# Design review: an antibody Fv against a DUF1214 protein

The target was a DUF1214 domain-containing protein from Actinomycetes: MAYSQIYINPATEAVYPVCETDHLGRSLTGAHNYSITFAPDDLPPAEHFWSLTMYHRRGLLCDNVIGRHAITDRTPGLEVNDDGTLALLLQHARPSSAANWLPCPPGEFRVMLRLYGPRDLSWSPPAIVRVG

The starting Fv, with heavy (HC) and light (LC) chains each numbered sequentially: VH: DVQLQESGPSLVKPSQTLSLTCSVTGDSIIDNSWSWIRKFPGNRLEYMGYVEFGDQTGYNPSLKSRISITRDTSKNQYYLDLNSVTTEDTATYYCANGNLQYWGQGTLVTVSA VL: DIVLTQSPATLSVTPGNSVSLSCRASQSVKVDFHWYQQKSHESPRLLIKFGSTLASGIPSRFSGSGSGTDFTLSINSVETEDFGMYFCQQDKSDIDTFGGGTKLEIK

This is the structural model for those sequences.
């Protein structure tokens, strides 16, 4: 199961999917590199905005070399692939292009996807795929 | 910055429930994980458990039948209840955030008749 | 249950000298391993995270090394403010465990 919990914050009407494992059920760890890829017609359906936030295993953000703790649909400089997909890179090691990089700790981590003003509560995020 | 403060009784009788409060300032407790740790006489530290977003909990198996950790997001507080205490539960009790970076000052709780 | 064994139990040192403290885990914690300092009547203070990363605000005379099962905390040129207890901690398992501590005291 790629995402283990969904919460609705009554003050913001947000959905908070939490993912602790990759697409094969393995724990997420900074020893490996991962991606989460959104199709161009399947971005998180948020009326206001969405965010993907990096957490230490116990729910706290970790310091990192570029000071980035979240990526949102308002993050400047995100690069879309030629096929229109948006691939976000979840890894401890700096990738060749840092534009879509969400740094993780060297140990175990999890991510939370928040939708502010969700338009479709039946929507499911894509799996996190281990790529290295 | 996040600050944590323990409060509660300093003396509890055997067989009663030890109840402590952690008051958190400088951040909301809604979206994070919050822990209880205790330090016994002789400097042994024991992680007791946590409560996190969605009111999910994890408890040390040695305490699982006796421990309850809850939160009140409207007061920005979380709580420890430890049932059926004995003198072996005498310790300094700390609240801390999930990655144990921010700790309260600690409160000594003595269990004696 | 992951048991952390610290050695030595007590370490006496003259200020200005360097020391190393050891912690061994009963099974691999990879890099989910951290060091804390606790002085008398104070709360624990995070020193080193993930085996080797210096925590914010910690002096550079502190360093950590190791991964897996064997970890070392080093203090280069001990200062009088460094005396106290040192604990290792792992958070690889769902419930954290701590080492038994090393007391650093003035020689």
């Amino acid at each position: 199961m790629a995402y283990s919990q969904i919460y609705i914050n009554p003050a913001t009407e947000a959905v908070y999917p939490v993912c602790e494992t990759d697409h094969l059920g393995r724990s997420l760890t900074g020893a490996h590199n991962y991606s989460i890829t959104f199709a161009p017609d399947d971005l998180p359906p948020a009326e206001h905005f969405w965010s993907l936030t990096m957490y230490h295993r116990r729910g706290l953000l970790c310091d990192n070399v570029i000071g980035r703790h979240a990526i949102t649909d308002r993050t400047p400089g995100l690069e879309v692939n030629d096929d229109g997909t948006l691939a976000l890179l979840l890894q401890h090691a700096r990738p060749s292009s840092a534009a879509n990089w969400l740094p993780c700790p060297p140990g175990e981590f999890r991510v939370m996807l928040r939708l502010y003003g969700p338009r479709d509560l039946s929507w499911s995020p894509p799996a996190i795929v281990r790529v290295g | 910055d996040v600050q944590l403060q323990e409060s509660g009784p300093s003396l509890v009788k055997p067989s009663q429930t030890l109840s402590l409060t952690c008051s958190v300032t400088g951040d909301s407790i809604i979206d994070n994980s919050w822990s209880w740790i205790r330090k016994f006489p002789g400097n042994r530290l024991e992680y007791m458990g946590y409560v996190e977003f969605g009111d999910q909990t994890g408890y040390n198996p040695s305490l699982k039948s006796r421990i309850s950790i809850t939160r009140d997001t409207s007061k920005n507080q979380y709580y420890l209840d430890l049932n059926s205490v004995t003198t072996e539960d005498t310790a300094t009790y700390y609240c801390a955030n999930g990655n144990l970076q921010y700790w309260g000052q600690g409160t000594l709780v003595t269990v004696s008749a | 249950d992951i048991v952390l064994t610290q050695s030595p139990a007590t370490l006496s040192v003259t200020p200005g000298n360097s020391v190393s403290l050891s912690c061994r885990a009963s099974q691999s914690v990879k890099v989910d391993f951290h060091w804390y300092q606790q002085k008398s009547h104070e709360s624990p203070r995070l020193l080193i995270k993930f085996g080797s990363t210096l925590a914010s605000g910690i002096p550079s005379r502190f360093s950590g090394s190791g991964s897996g099962t064997d970890f070392t905390l080093s203090i280069n040129s001990v200062e009088t403010e460094d005396f106290g207890m040192y604990f290792c901690q792992q958070d690889k398992s769902d419930i954290d465990t701590f080492g038994g501590g090393t007391k650093l005291e003035i020689k």

Every structure and binding outcome described here was computed, and none was measured.

## The HC loops around target Arg58

The first candidate changed HC aspartate 31 to glutamate and HC serine 33 to glycine. HC Asp31 had formed a salt bridge with target Arg114, and HC Ser33 had rested against target Arg58. This was likely a better binder than the starting design, and it became the parent.

HC Glu31 now lay against target Arg114 and made a backbone hydrogen bond with target Tyr55, while HC Gly33 bonded to target Arg58, backbone to backbone. Removing the serine side chain may have let the main chains approach, although neither change was tested alone.

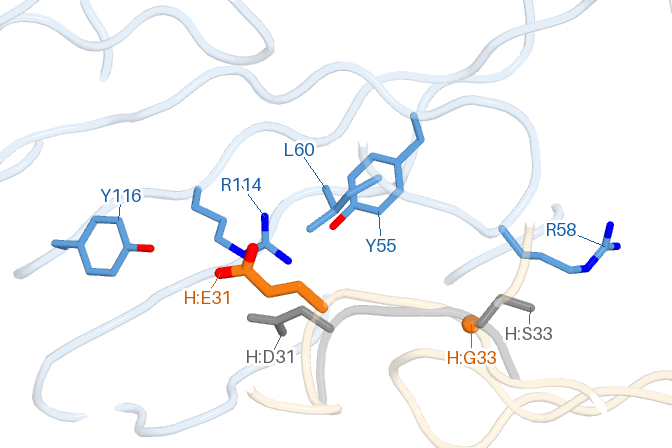
HC aspartate 31 to glutamate and serine 33 to glycine near target Tyr55, Arg58 and Arg114, with old side chains gray, new ones orange and target residues blue. Throughout, dashed lines are the polar contacts of just the one model drawn; only those that persist from model to model count as bonds in the text.

Next came HC glycine 98 to arginine and HC tyrosine 102 to histidine. The glycine had grazed target Arg58 and Gly59, and the tyrosine had no consistent contact. The pair sharply lowered predicted affinity, and the parent stayed. No reliable complex emerged, but a long cation beside target Arg58 could have caused both crowding and repulsion.

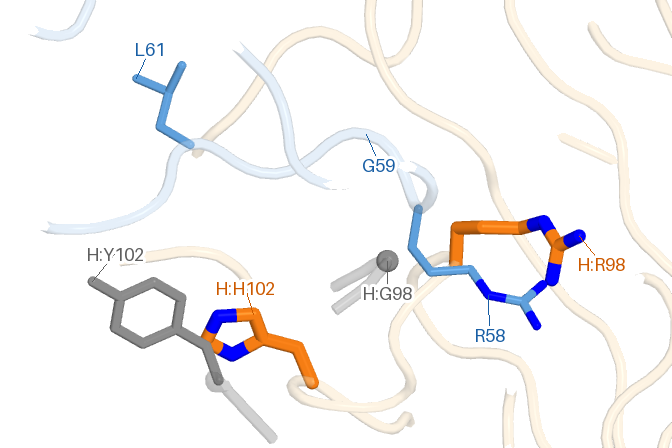
HC glycine 98 to arginine and tyrosine 102 to histidine, with target Arg58, Gly59 and Leu61.

The third candidate combined HC tyrosine 50 to arginine, HC phenylalanine 53 to tyrosine and LC serine 93 to tyrosine. HC Tyr50 had leaned on target Arg58, and HC Phe53 on target Val18, Arg110 and Met112. LC Ser93 had made a backbone hydrogen bond with target Arg57. These changes probably left the Fv binding far less tightly, and they were dropped. Its placement became uncertain, perhaps because another arginine faced target Arg58, though either new tyrosine could have contributed.

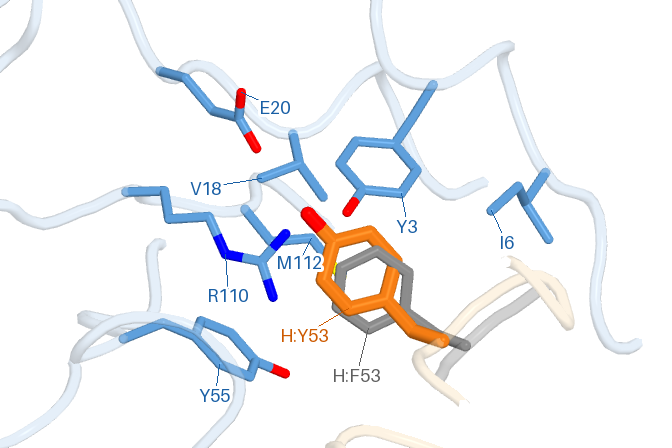
HC phenylalanine 53 to tyrosine, overlaid on the parent's pose near target Val18, Arg110 and Met112.

HC isoleucine 30 to aspartate, HC glutamate 52 to aspartate and LC serine 93 to isoleucine followed. HC Ile30 had brushed target Ile8, HC Glu52 had formed a salt bridge with target Arg110, and LC Ser93 had its backbone bond with target Arg57. The set badly hurt predicted binding and was not kept. No dependable structure resulted. Aspartate keeps glutamate's charge but is shorter, so it may have failed to reach target Arg110.

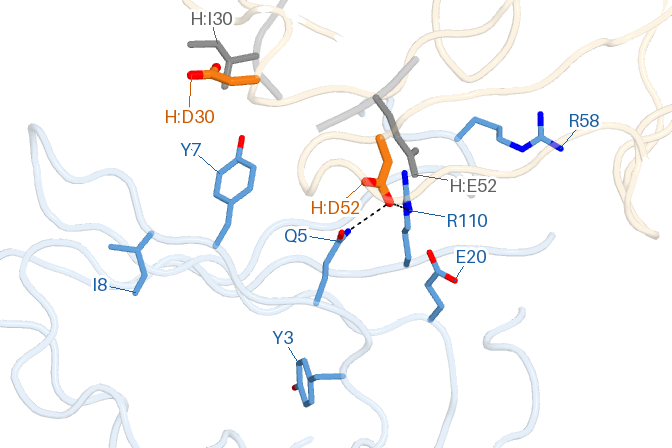
HC glutamate 52 to aspartate and isoleucine 30 to aspartate, with target Ile8, Arg58 and Arg110.

Another candidate changed HC asparagine 32 to tryptophan and HC glycine 33 to tryptophan. The asparagine had sat against target Leu60 and hydrogen-bonded to its backbone, while the glycine held the backbone of target Arg58. This Fv was predicted to bind much more loosely and was discarded. It could not be placed with confidence, plausibly because adjacent indole rings could not fit where the main chains had met.

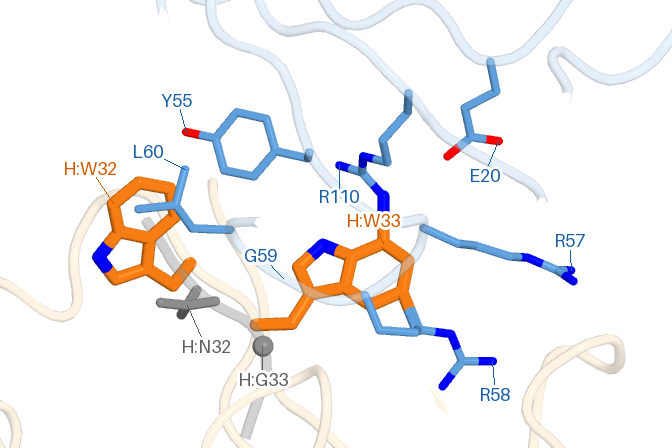
HC asparagine 32 and glycine 33 each changed to tryptophan, beside target Arg58, Gly59 and Leu60.

HC glycine 33 to aspartate was then paired with HC glycine 98 to glutamate. The former glycine had the backbone bond to target Arg58, and the latter lightly touched target Arg58 and Gly59. The result was likely a far poorer binder than the parent, which was retained. No clear binding mode emerged. Acids might seem natural partners for an arginine, but space or backbone flexibility probably mattered more here.

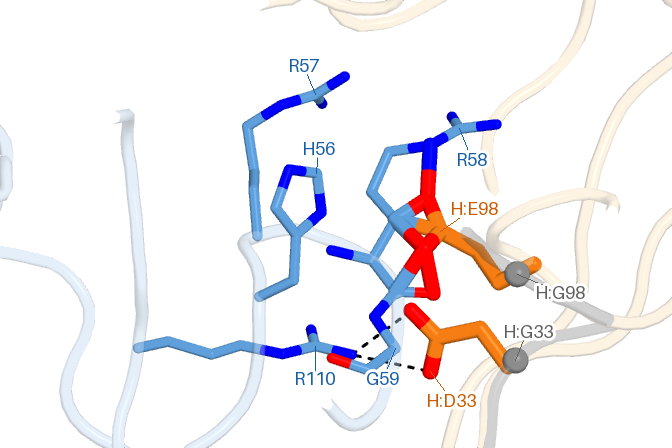
HC glycine 33 to aspartate and glycine 98 to glutamate, around target Arg57, Arg58 and Gly59.

## The polar contacts at target His56 to Arg58, Glu108 and Arg110

The seventh candidate changed LC aspartate 91 to asparagine and LC lysine 92 to histidine. Both old residues had backbone hydrogen bonds with target Arg57. LC Asp91 also lay against that arginine and hydrogen-bonded to target His56, while LC Lys92 formed a salt bridge with target Glu108. Computed affinity fell steeply, and the changes were dropped. The modelled complex was unreliable, but losing either charge could have weakened this polar network.

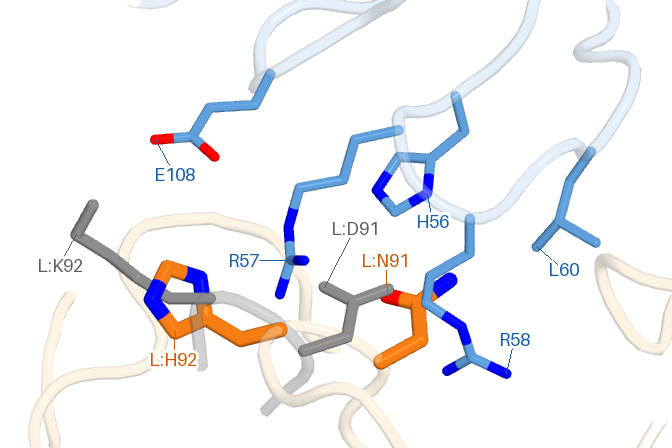
LC aspartate 91 to asparagine and lysine 92 to histidine, with target His56, Arg57 and Glu108.

HC glutamate 52 to threonine came with LC valine 31 to isoleucine and LC aspartate 94 to asparagine. HC Glu52 and LC Asp94 had formed salt bridges with target Arg110 and Arg58 respectively, and LC Val31 had touched target Pro106. The changes probably left binding much weaker, so the parent stood. No trustworthy pose was found. Removing acidic partners of the target's arginines was a plausible cause.

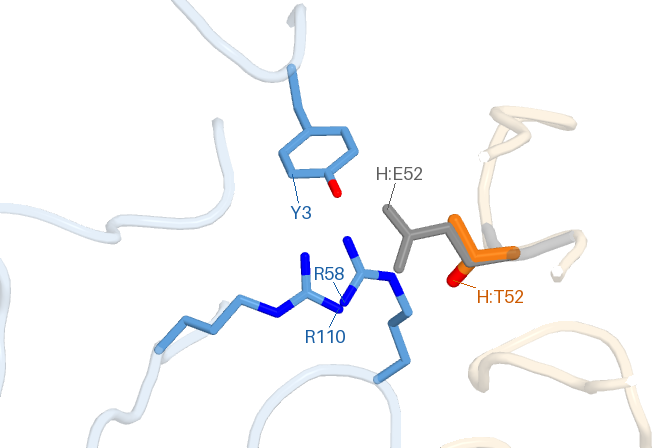
HC glutamate 52 to threonine, superimposed on the parent's pose beside target Arg58 and Arg110.

Next were HC glycine 98 to aspartate and LC aspartate 32 to threonine. HC Gly98 had skimmed target Arg58 and Gly59. LC Asp32 had hydrogen-bonded to the backbone of target Glu108, despite their like charges. The pair greatly hurt modelled binding and was set aside. The Fv had no convincing placement, and any relief from repulsion may have been outweighed by a lost hydrogen bond or crowding at HC position 98.

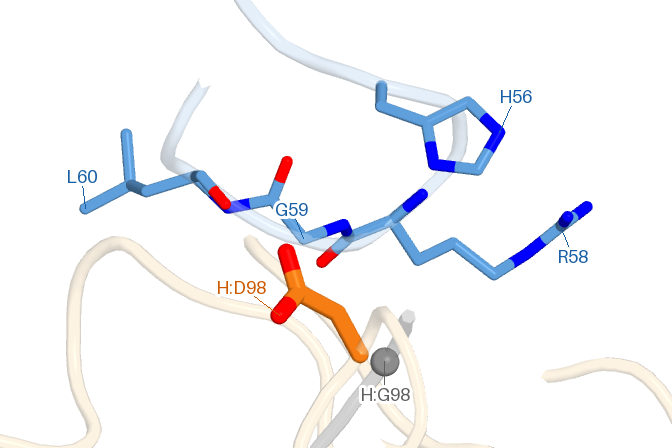
HC glycine 98 to aspartate, laid onto the parent's pose near target Arg58 and Gly59.

The tenth candidate changed HC tyrosine 50 to glutamine and HC glutamate 52 to tryptophan. The tyrosine had pressed against target Arg58, and the glutamate had paired with target Arg110. This version was expected to bind far more loosely and was not carried forward. Its geometry was uncertain, but it had given up an aromatic surface for one arginine and a countercharge for the other, either of which could have mattered.

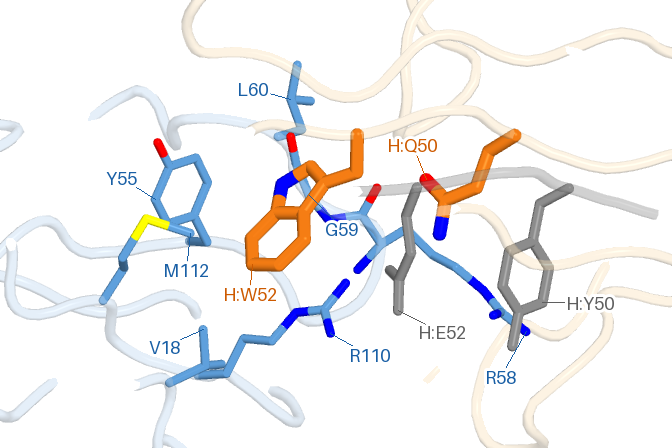
HC tyrosine 50 to glutamine and glutamate 52 to tryptophan, with target Arg58, Arg110 and Met112.

HC glycine 98 to valine and LC aspartate 32 to asparagine revisited the glycine's light contact with target Arg58 and Gly59 and the aspartate's bond to the target Glu108 backbone. This was likely a much poorer binder, and the parent remained. Again no reliable complex formed. Basic, acidic and now hydrophobic replacements of HC Gly98 had all fared badly, suggesting little tolerance for a side chain, although each came with another change.

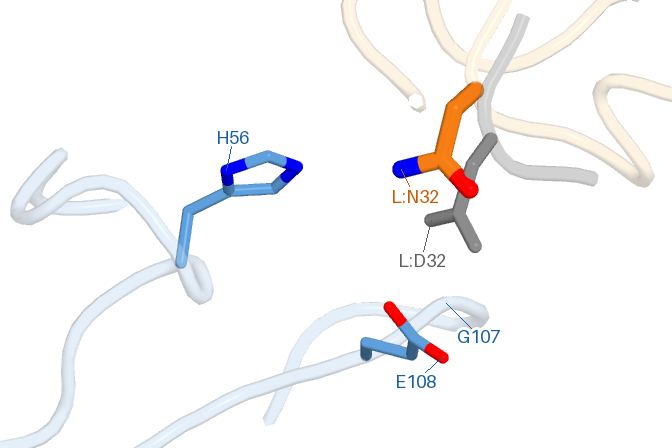
LC aspartate 32 to asparagine, beside target His56, Gly107 and Glu108.

## Target Leu60 and the surrounding surface

The next candidate changed HC asparagine 32 to aspartate and HC glutamine 56 to lysine. HC Asn32 had contacted target Leu60 and bonded to its backbone, whereas HC Gln56 had no stable partner. The pair raised predicted affinity, and this candidate became the parent.

HC Asp32 kept both interactions with target Leu60, and HC Lys56 just reached target Gln5. Elsewhere, HC Phe53 gained contact with target Tyr7, and HC Asn99 and LC Asp91 settled against target His56. Aspartate may have preserved asparagine's fit while adding charge suited to an arginine-rich site, but its share of the gain was not isolated.

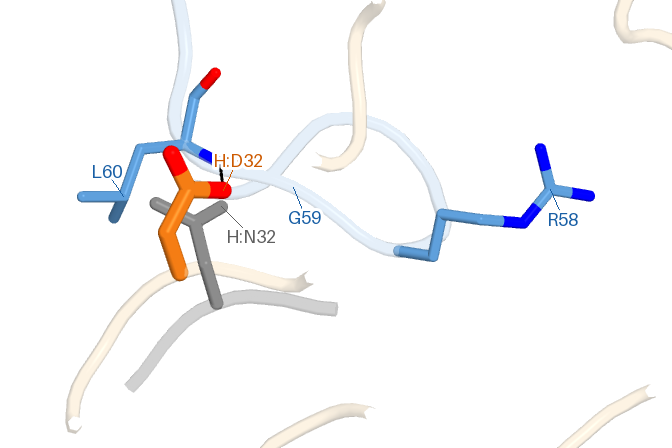
HC asparagine 32 to aspartate, with target Arg58, Gly59 and Leu60.

HC aspartate 32 to tryptophan was tried with LC aspartate 96 to glutamate. HC Asp32 had held target Leu60 through packing and a bond to its backbone, and LC Asp96 had formed a salt bridge with target Arg58. The Fv probably bound far less tightly, and both changes were dropped.

LC Glu96 kept the salt bridge. HC Trp32 lay against target Tyr55 and Leu60 but lost the hydrogen bond, and LC Asp91 no longer packed against target His56. Like the earlier tryptophan candidate, this suggested that bulk could not replace a small hydrogen-bonding residue at HC position 32.

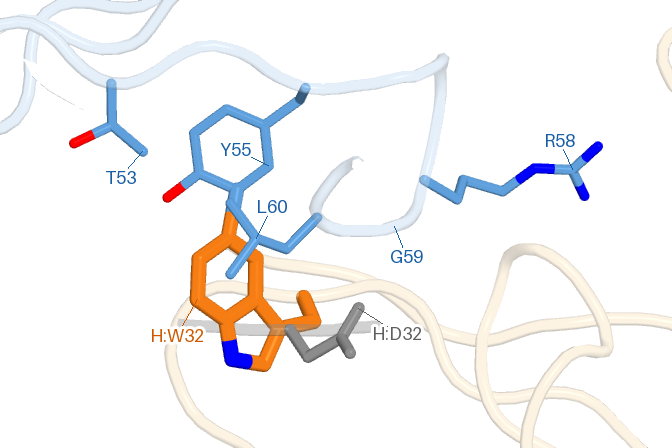
HC aspartate 32 to tryptophan, near target Tyr55, Arg58 and Leu60.

HC glycine 54 to proline, HC glutamine 101 to glutamate and LC glycine 51 to alanine came together. HC Gly54 had grazed target Tyr7, HC Gln101 had rested on target Cys62, and LC Gly51 had no persistent contact. The set helped predicted binding and gave the new parent.

Neither HC Pro54 nor LC Ala51 steadily touched the target, HC Glu101 only brushed target Cys62, and HC Phe53 lost target Tyr7. These contacts did not explain the gain. Stiffer loops or added negative charge were possible reasons.

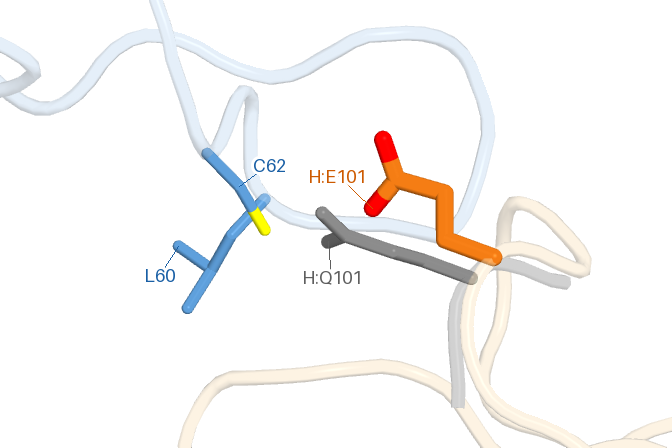
HC glutamine 101 to glutamate, with target Leu60 and Cys62.

Another candidate combined HC aspartate 32 to leucine, HC phenylalanine 53 to valine and LC aspartate 91 to histidine. HC Asp32 had held target Leu60, HC Phe53 had lain on target Tyr16 and Met112, and LC Asp91 had packed and hydrogen-bonded with target His56 and Arg57. Binding was predicted to be much looser, and the parent was kept. No credible pose remained, perhaps because polar contacts and aromatic packing were disturbed together.

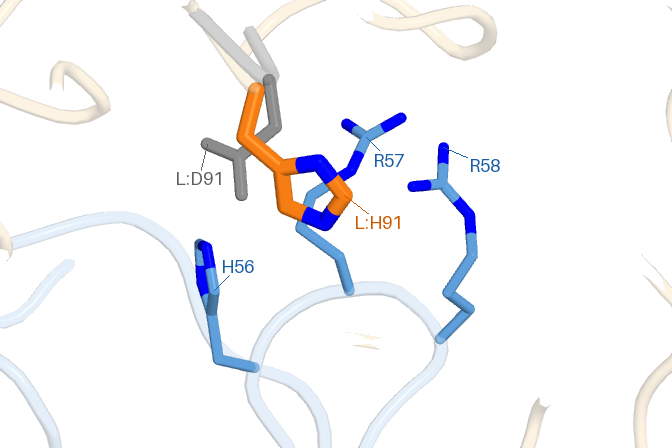
LC aspartate 91 to histidine, overlaid on the parent's pose with target His56, Arg57 and Arg58.

## The interface as a whole

The best design was the fourteenth candidate, predicted to bind far better than the start, with a confidently modelled interface. It carried HC Glu31, Asp32, Gly33, Pro54, Lys56 and Glu101, plus LC Ala51.

Its sequence: VH: DVQLQESGPSLVKPSQTLSLTCSVTGDSIIEDGWSWIRKFPGNRLEYMGYVEFPDKTGYNPSLKSRISITRDTSKNQYYLDLNSVTTEDTATYYCANGNLEYWGQGTLVTVSA VL: DIVLTQSPATLSVTPGNSVSLSCRASQSVKVDFHWYQQKSHESPRLLIKFASTLASGIPSRFSGSGSGTDFTLSINSVETEDFGMYFCQQDKSDIDTFGGGTKLEIK

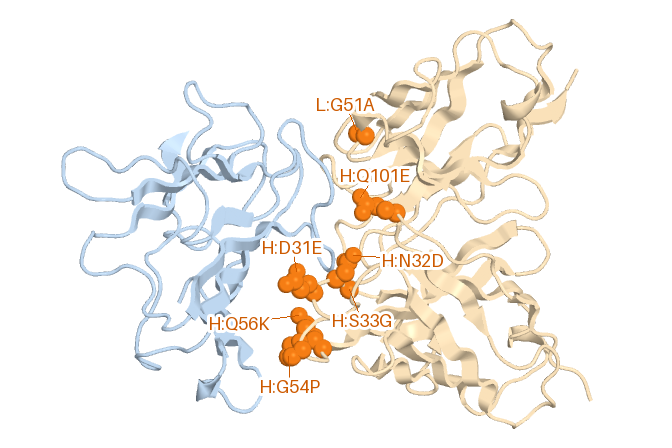
The final complex, with the target pale blue, the binder pale orange and side chains that differ from the start as orange spheres.

The predictions favored an acidic and aromatic surface fitted closely around the target loop from His56 to Leu60. Target Arg58 was central, met by HC Tyr47, Tyr50 and Glu52, a salt bridge from LC Asp96, and backbone bonds with HC Gly33 and LC Asp94. LC Asp91 held target His56 and, with LC Ser93, target Arg57. The small polar HC Asp32 and Asn99 bonded to the target Leu60 backbone.

Around that core, the favored design paired HC Glu52 with target Arg110 and LC Lys49 with target Asp63, while HC Glu31 met target Tyr55 and Arg114, and LC Asp32 the target Glu108 backbone. Aromatic rings covered the flanks: HC Phe53 on target Tyr16 and Met112, and LC Phe50 on target His56 and Pro105 to Gly107.

The predictions disfavored candidates with bulk at HC positions 32 or 33, replacements of HC Tyr50, Glu52 or Gly98, or loss of the contacting LC aspartates. They favored modest changes in HC CDR1 and changes at lightly engaged edge positions. Because changes always came in groups, each single-position preference remained an inference.